# Varying an antibody against a bacterial DUF4242 protein

The target was a bacterial DUF4242 domain-containing protein, and the binder was an antibody Fv, a pair of heavy and light variable domains. The site was mostly helical, with a hydrophobic patch and several charged side chains.

Target sequence: MKKHFICTHTYMSDEIKDKFFEDTKNLTDKELFDGMKTEKAELLQHWMGTEDFFYCHWYAEDEDAIFSALEQMGMNDVMVTLPTETQRYVSYDTLTGQPMVNPADLTK

Starting antibody: VH: QVQLQESGPGLVKPSQTLSLTCSFSGFSLATDLFLNGWIRQPSGKGLEWLAHISLRGRKQYNPSLKSRLTISKDTSKNQVSLKITSVTAADTAVYFCARQKIPTPALDSWGQGTLVTVSS VL: DIQMTQSTSSLSASVGDRVTITCRASQSIDGKLNWYQQKPGKAVKLLIYSASNLQSGVPSRFSGSGSGTDYTLTISSLQQEDFATYFCQQVYSAPPTFGQGTKLEIK

Predicted complex (target, then binder):
């Protein structure tokens, strides 16, 4: 069963970041997202600013599935990844008008 | 222009260790973001992926052969090497080196291949 | 391991023909399929990656399509230099695996 993770991805160096950006400047968002999808892990969302790190929303069986997908693409050479599992997602577009559930209360 | 050139022994006796070297030009194993590896093709058969090694030295091996394979690189010589231990006639093949783009898992440059025959 | 099957091992065609080469995966591979061209004594060439993306420098007469388990390589108007062996490769699940090849021969 797949779970939701927010991953912080930090480039290994400014030099690697710059080489990667140049090497991939013509890569489409579809190619990137499709390339990150395996049987056990898929990339759903990506948020990047101007710093040397960025965030991705992964839907994956476990952390090892995320690292395996990244390894298949060679991305573990480009960046260090810190997965954090999450259980509560709330979006303005999906508001229910109900009280929010503490994720800790779901594990009891 | 990127070029890959395999070098191998041609003939190896059974039970010995097969050693292959791939020399690269037109890009750097010390600085460029690629996965570099080996594929083989036995006579009359299809292609079989063997192993790859990354810029930072991360390695992956075909699980069916993992116990016999060792991939390594020498960045000062811009070379990647493969060793296969305890060879048999089943290891007779043309051996190719190739590089994989990051993040698109496609082998965008290949060498011309080198034939290795395992025979008494 | 995911098995890749190219049901036709040899195909005869003439210059100018439209040629289709097929590849079937033993399970869904979500478009993670590459096509390669092999000629004797020459380096293998990448033609198509991710099912339908044309590699830089490859003539536009080559195209790829498919989804799920079934994929095709199409050459819209065959040229003399296109007589070669064509391999598919899945990159969905490790280890990456190849089809056995389809040899395209002059008729």
């Amino acid at each position: 069963m797949k779970k939701h993770f927010i991953c912080t991805h930090t480039y290994m160096s400014d030099e690697i970041k710059d080489k990667f950006f140049e090497d991939t400047k013509n890569l489409t968002d579809k190619e990137l997202f499709d390339g990150m999808k395996t049987e056990k892990a898929e990339l759903l969302q990506h948020w990047m600013g101007t710093e040397d790190f960025f965030y991705c929303h992964w839907y994956a069986e476990d952390e090892d599935a995320i690292f395996s997908a990244l390894e298949q693409m060679g991305m573990n050479d480009v960046m260090v990844t810190l997965p954090t599992e999450t259980q509560r997602y709330v979006s303005y577009d999906t508001l229910t008008g109900q009280p929010m559930v503490n994720p800790a209360d779901l594990t009891k | 222009q990127v070029q890959l050139q395999e070098s191998g022994p041609g003939l190896v006796k059974p039970s010995q260790t097969l050693s292959l070297t791939c020399s690269f030009s037109g890009f750097s194993l010390a600085t460029d973001l690629f996965l570099n590896g080996w594929i083989r093709q036995p006579s009359g058969k299809g292609l079989e992926w063997l192993a790859h090694i990354s810029l930072r030295g991360r390695k992956q091996y075909n699980p069916s052969l993992k116990s016999r394979l060792t991939i390594s690189k020498d960045t000062s010589k811009n070379q990647v090497s493969l060793k296969i231990t305890s060879v048999t006639a089943a290891d007779t093949a043309v051996y190719f080196c190739a590089r994989q783009k990051i993040p698109t898992p496609a082998l965008d440059s290949w060498g011309q291949g080198t034939l290795v025959t395992v025979s008494s | 391991d995911i098995q890749m099957t190219q049901s036709t091992s040899s195909l005869s065609a003439s210059v100018g023909d439209r040629v289709t080469i097929t590849c079937r995966a033993s399970q869904s591979i979500d478009g993670k399929l590459n096509w390669y061209q092999q000629k004797p004594g020459k380096a293998v060439k990448l033609l198509i990656y991710s099912a339908s993306n044309l590699q830089s420098g490859v003539p536009s007469r080559f195209s790829g399509s498919g989804s799920g388990t079934d994929y095709t390589l199409t050459i819209s108007s065959l040229q003399q230099e296109d007589f070669a062996t064509y391999f598919c490769q899945q990159v969905y699940s490790a280890p990456p695996t190849f089809g056995q090849g389809t040899k395209l021969e002059i008729k």

All structures and changes in binding came from computation rather than measurement. Numbering runs sequentially along each chain, not by an antibody scheme, and antibody residues are labelled heavy or light.

## Trial 1: Light position 92

Glycine went in place of light Tyr92, a CDR-L3 residue that rested against target Thr38 and Glu39. The complex was predicted to form about as readily, and the starting antibody remained the working design. Glycine only grazed target Thr38 and Gln72, suggesting that the tyrosine ring had contributed little.

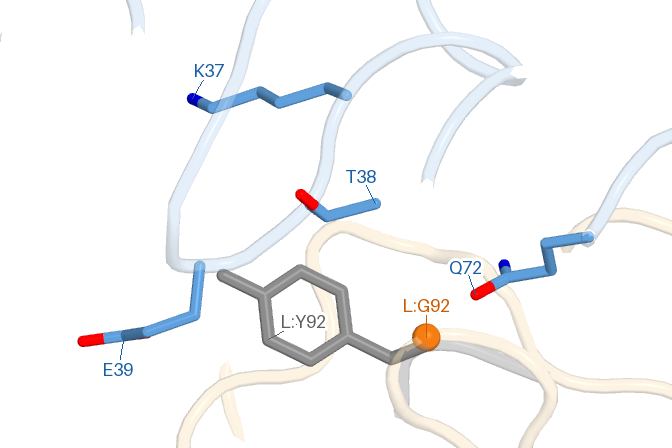
Glycine (orange) in place of light Tyr92 (gray), with target Lys37, Thr38, Glu39 and Gln72 (blue). In every panel, a dashed line is a polar contact in that particular model; some don't hold up in repeat predictions, and the text doesn't count them.

## Trial 2: Light position 92

Tryptophan went in place of light Tyr92, beside target Thr38 and Glu39. The mutation improved predicted binding and joined the working design. Tryptophan kept both contacts, added target Lys37 and made a backbone hydrogen bond to target Gln72. Its broader ring probably covered this target loop better.

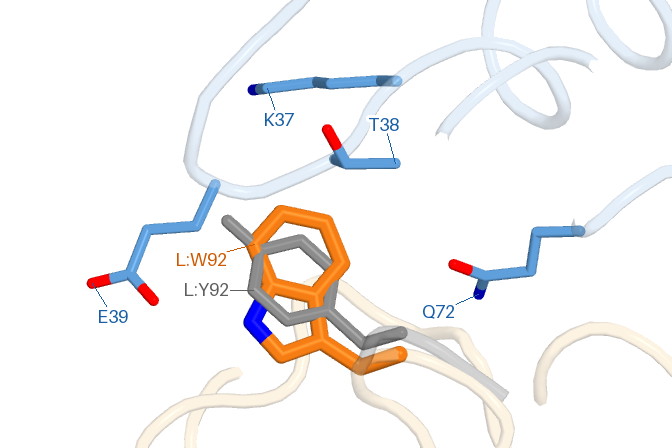
Tryptophan in place of light Tyr92, with target Lys37, Thr38, Glu39 and Gln72.

## Trial 3: Heavy position 56

In CDR-H2, glycine went in place of heavy Arg56, which touched target Met12 and Asp77 and hydrogen-bonded to the latter through its backbone. Predicted affinity rose, and the mutation was carried forward. The backbone bond survived, while heavy Arg58 gained a salt bridge to target Asp77. Glycine's flexibility may have helped the loop settle around that aspartate.

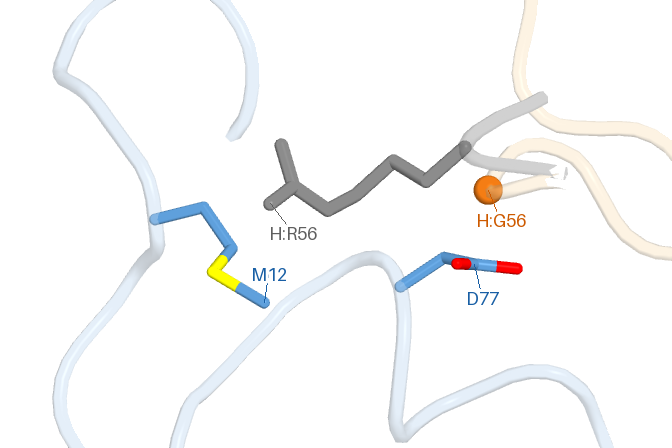
Glycine in place of heavy Arg56, with target Met12 and Asp77.

## Trial 4: Light position 92

Tyrosine went back in place of light Trp92, which lay along target Lys37, Thr38 and Glu39. If tested, this variant was expected to come out far behind the working design. Tyrosine reached only the last two, supporting the idea that tryptophan's extra reach mattered.

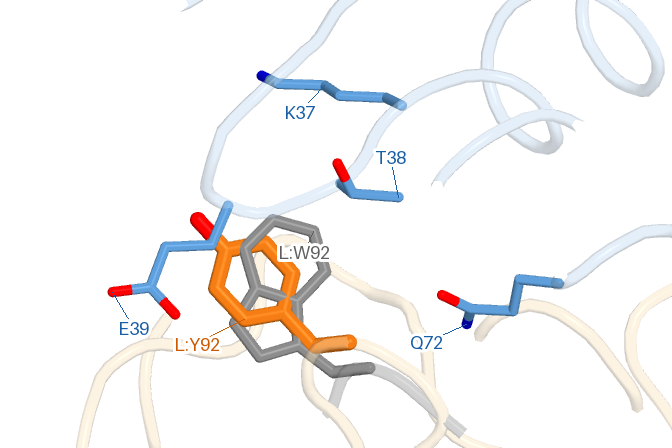
Tyrosine in place of light Trp92, with target Lys37, Thr38, Glu39 and Gln72.

## Trial 5: Heavy position 101

In CDR-H3, histidine went in place of heavy Lys101, which leaned on target Asp23. Modelled binding deteriorated, so lysine stayed. Histidine still touched the aspartate, but a shorter, mostly neutral side chain probably suited that acidic neighbour less well.

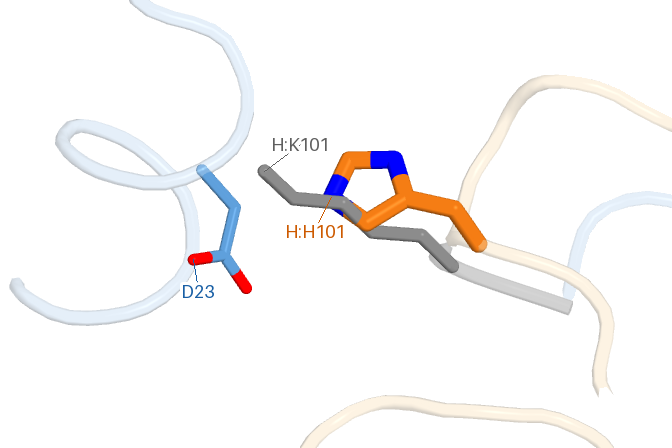
Histidine in place of heavy Lys101, with target Asp23.

## Trial 6: Heavy position 103

Lysine went in place of heavy Pro103, a CDR-H3 residue nestled among target Phe20, Thr24, Leu27, Met73 and Met75. The antibody was predicted to bind far less tightly. Of those five contacts, only target Leu27 remained. This largely hydrophobic patch probably favored a compact ring over a long, charged chain.

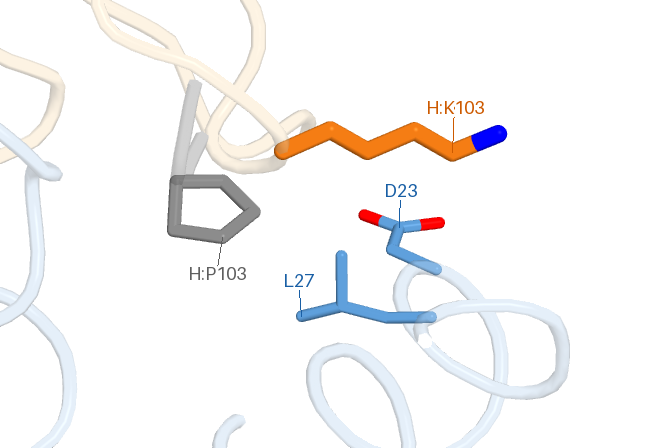
Lysine in place of heavy Pro103, with target Asp23 and Leu27 and the old binder overlaid on the new pose.

## Trial 7: Light position 92

Arginine went in place of light Trp92, whose ring covered target Lys37, Thr38 and Glu39. The complex was computed to form far less readily. No reliable bound arrangement emerged, so contacts could not explain the result.

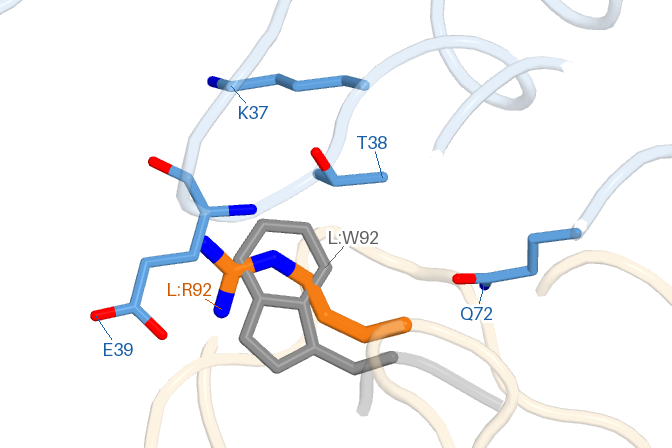
Arginine in place of light Trp92, with target Lys37, Thr38, Glu39 and Gln72.

## Trial 8: Heavy position 101

Tyrosine went in place of heavy Lys101, next to target Asp23. The mutation severely impaired predicted binding. Tyrosine hydrogen-bonded to the aspartate's backbone, but heavy Pro103 lost touch with target Phe20 and Thr24. The missing charge and altered loop packing probably outweighed that bond.

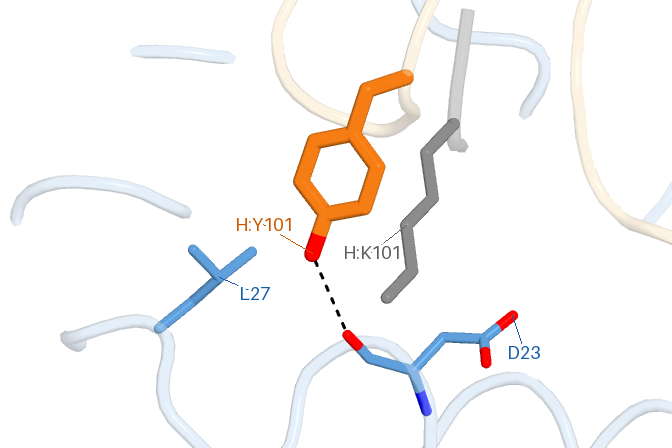
Tyrosine in place of heavy Lys101, with target Asp23 and Leu27.

## Trial 9: Heavy position 58

In CDR-H2, tyrosine went in place of heavy Arg58, which touched target Asn76 and formed salt bridges with target Glu71 and Asp77. Predicted affinity fell. The ring lay against target Asn76 and Asp77, but a neutral side chain could supply neither salt bridge, the likely source of the loss.

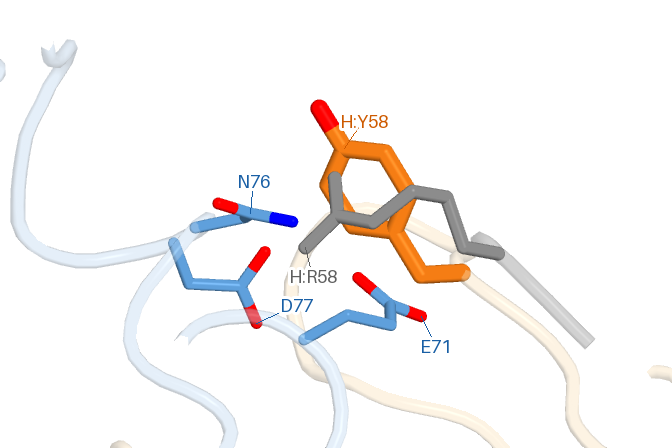
Tyrosine in place of heavy Arg58, with target Glu71, Asn76 and Asp77.

## Trial 10: Heavy position 54

Tyrosine went in place of heavy Ser54, a CDR-H2 residue hydrogen-bonded to target Asp77. The variant was expected to trail the working design in a test. Tyrosine met target Glu71 and Gly74 but lost the bond, perhaps because its hydroxyl sat too far out.

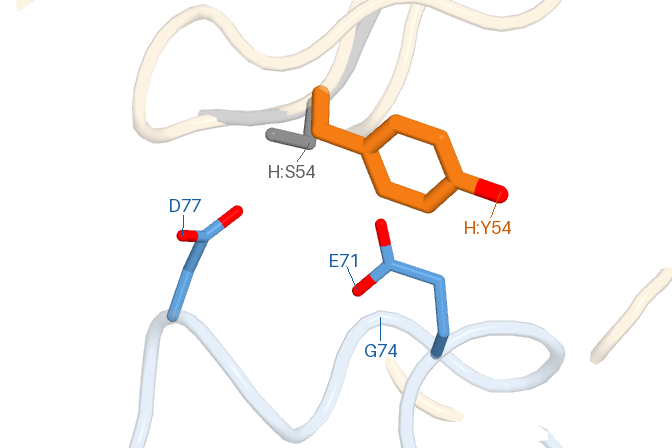
Tyrosine in place of heavy Ser54, with target Glu71, Gly74 and Asp77.

## Trial 11: Heavy position 101

Asparagine went in place of heavy Lys101, the neighbour of target Asp23. Modelled binding deteriorated sharply. Asparagine found no lasting contact, and heavy Pro103 lost target Phe20, Thr24 and Met73 while gaining target Leu32. Lysine's length and charge may have helped position the whole loop.

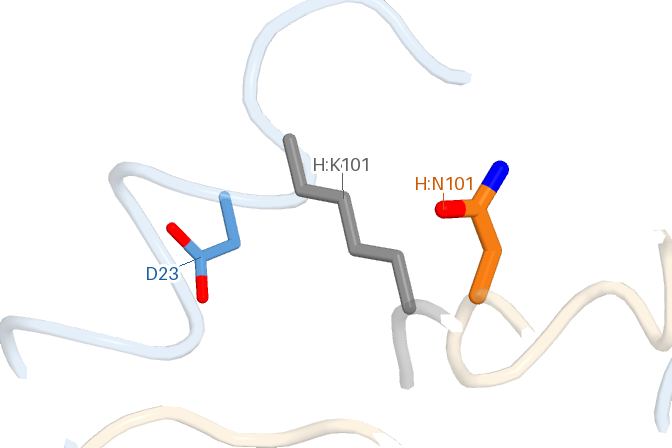
Asparagine in place of heavy Lys101, with target Asp23.

## Trial 12: Heavy position 33

In CDR-H1, phenylalanine went in place of heavy Leu33, which sat against target Lys19 and Phe20. The antibody was predicted to hold the target much less tightly. The ring added target Ile16 and Val78, but heavy Lys101 lost target Asp23 and heavy Pro103 lost target Met75. The extra bulk may have disturbed CDR-H3.

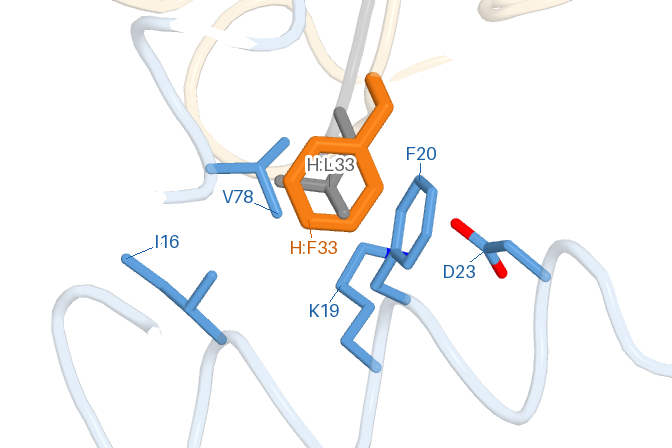
Phenylalanine in place of heavy Leu33, with target Ile16, Lys19, Phe20, Asp23 and Val78.

## Trial 13: Heavy position 33

Tryptophan went in place of heavy Leu33, alongside target Lys19 and Phe20. The complex was predicted to form much less readily. Tryptophan reached target Ile16, Lys19, Asp77 and Val78, but neither it nor heavy Pro103 touched target Phe20, and heavy Lys101 again lost target Asp23. Both aromatic replacements seemed to gain contacts at their neighbours' expense.

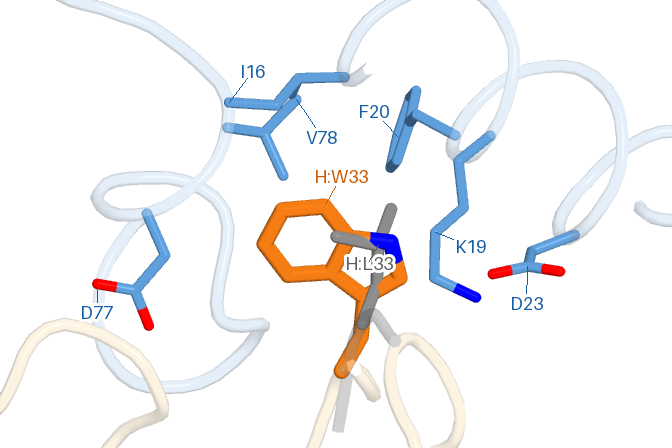
Tryptophan in place of heavy Leu33, with target Ile16, Lys19, Phe20, Asp23, Asp77 and Val78.

## Trial 14: Heavy position 54

Leucine went in place of heavy Ser54, a hydrogen-bond partner of target Asp77. The mutation greatly weakened computed binding. Leucine touched only target Glu71 and, like tyrosine, lost the bond, suggesting that this position needed a small polar side chain.

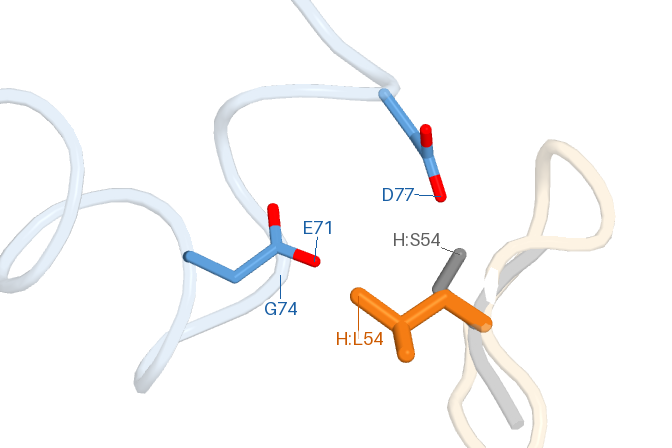
Leucine in place of heavy Ser54, with target Glu71, Gly74 and Asp77.

## Trial 15: Light position 92

Glutamine went in place of light Trp92, which spanned target Lys37, Thr38 and Glu39. Predicted affinity dropped steeply. Glutamine made a backbone hydrogen bond to target Gln72 but gave up the packing along the loop, for which one polar contact was apparently a poor substitute.

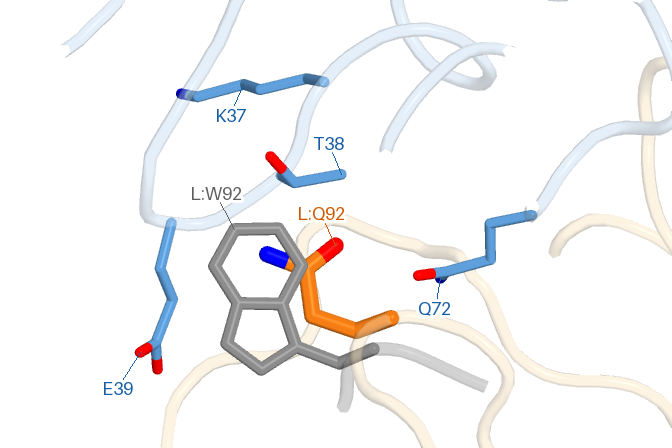
Glutamine in place of light Trp92, with target Lys37, Thr38, Glu39 and Gln72.

## Trial 16: Heavy position 35

In CDR-H1, isoleucine went in place of heavy Leu35, which rested on target Gly74. The variant was expected to outperform the working design, and replaced it. Isoleucine touched the same glycine, while heavy Asp32 regained packing against target Lys19. Branching nearer the backbone may have improved the fit, though the contacts offered little explanation.

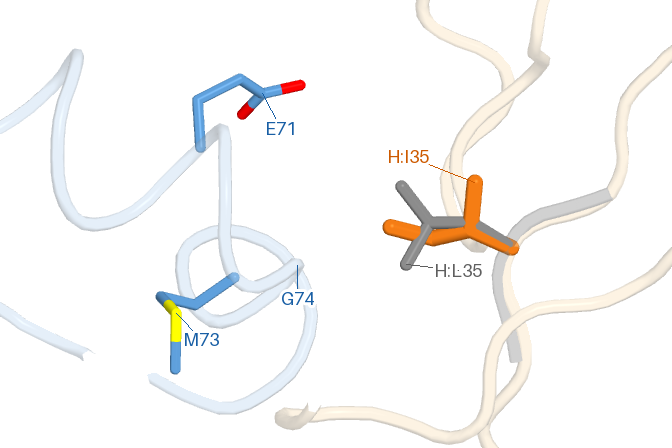
Isoleucine in place of heavy Leu35, with target Glu71, Met73 and Gly74.

## The resulting design

The best design of the series carried tryptophan in place of light Tyr92, glycine in place of heavy Arg56 and isoleucine in place of heavy Leu35. Its predicted binding was far better than the starting antibody's, and its interface was modelled with confidence.

Final antibody: VH: QVQLQESGPGLVKPSQTLSLTCSFSGFSLATDLFINGWIRQPSGKGLEWLAHISLGGRKQYNPSLKSRLTISKDTSKNQVSLKITSVTAADTAVYFCARQKIPTPALDSWGQGTLVTVSS VL: DIQMTQSTSSLSASVGDRVTITCRASQSIDGKLNWYQQKPGKAVKLLIYSASNLQSGVPSRFSGSGSGTDYTLTISSLQQEDFATYFCQQVWSAPPTFGQGTKLEIK

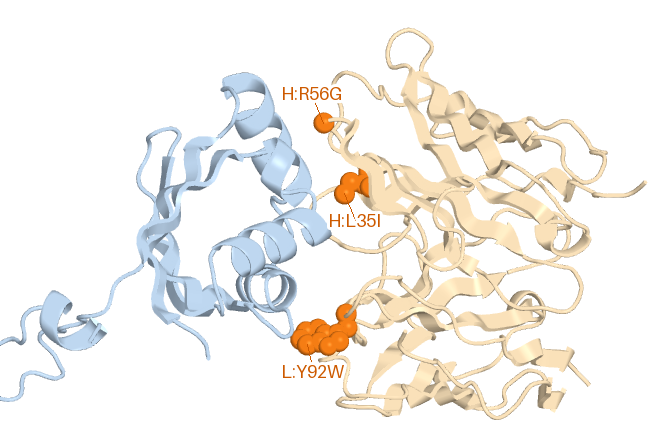
The whole final complex, with the target in pale blue, the antibody in pale orange and the side chains that differ from the start as orange spheres.

## What this target wants from a binder

The predictions favored compact nonpolar residues on the hydrophobic patch: proline at heavy 103 among target Phe20, Leu27, Met73 and Met75, leucine at heavy 33 beside target Phe20, and isoleucine at heavy 35 over target Gly74. Bulk was favored at light 92, where tryptophan covered target Lys37 through Glu39.

Near the target's acidic residues, they favored long, positive side chains: lysine at heavy 101 beside target Asp23, and arginine at heavy 58 bridging target Glu71 and Asp77. That last aspartate also suited small neighbours, with serine at heavy 54 and glycine at heavy 56 supplying hydrogen bonds. Salt bridges from heavy Asp32 to target Lys19 and from light Asp30 to target Lys37 appeared in both the starting and final models, but no trial probed their value.

The predictions argued against large aromatics at heavy 33, bulky residues at heavy 54, lysine at heavy 103, removing the charge at heavy 58 or 101, and giving up tryptophan at light 92. Overall, they favored side chains that matched the local chemistry and preserved their neighbours' contacts over those that simply touched more of the target.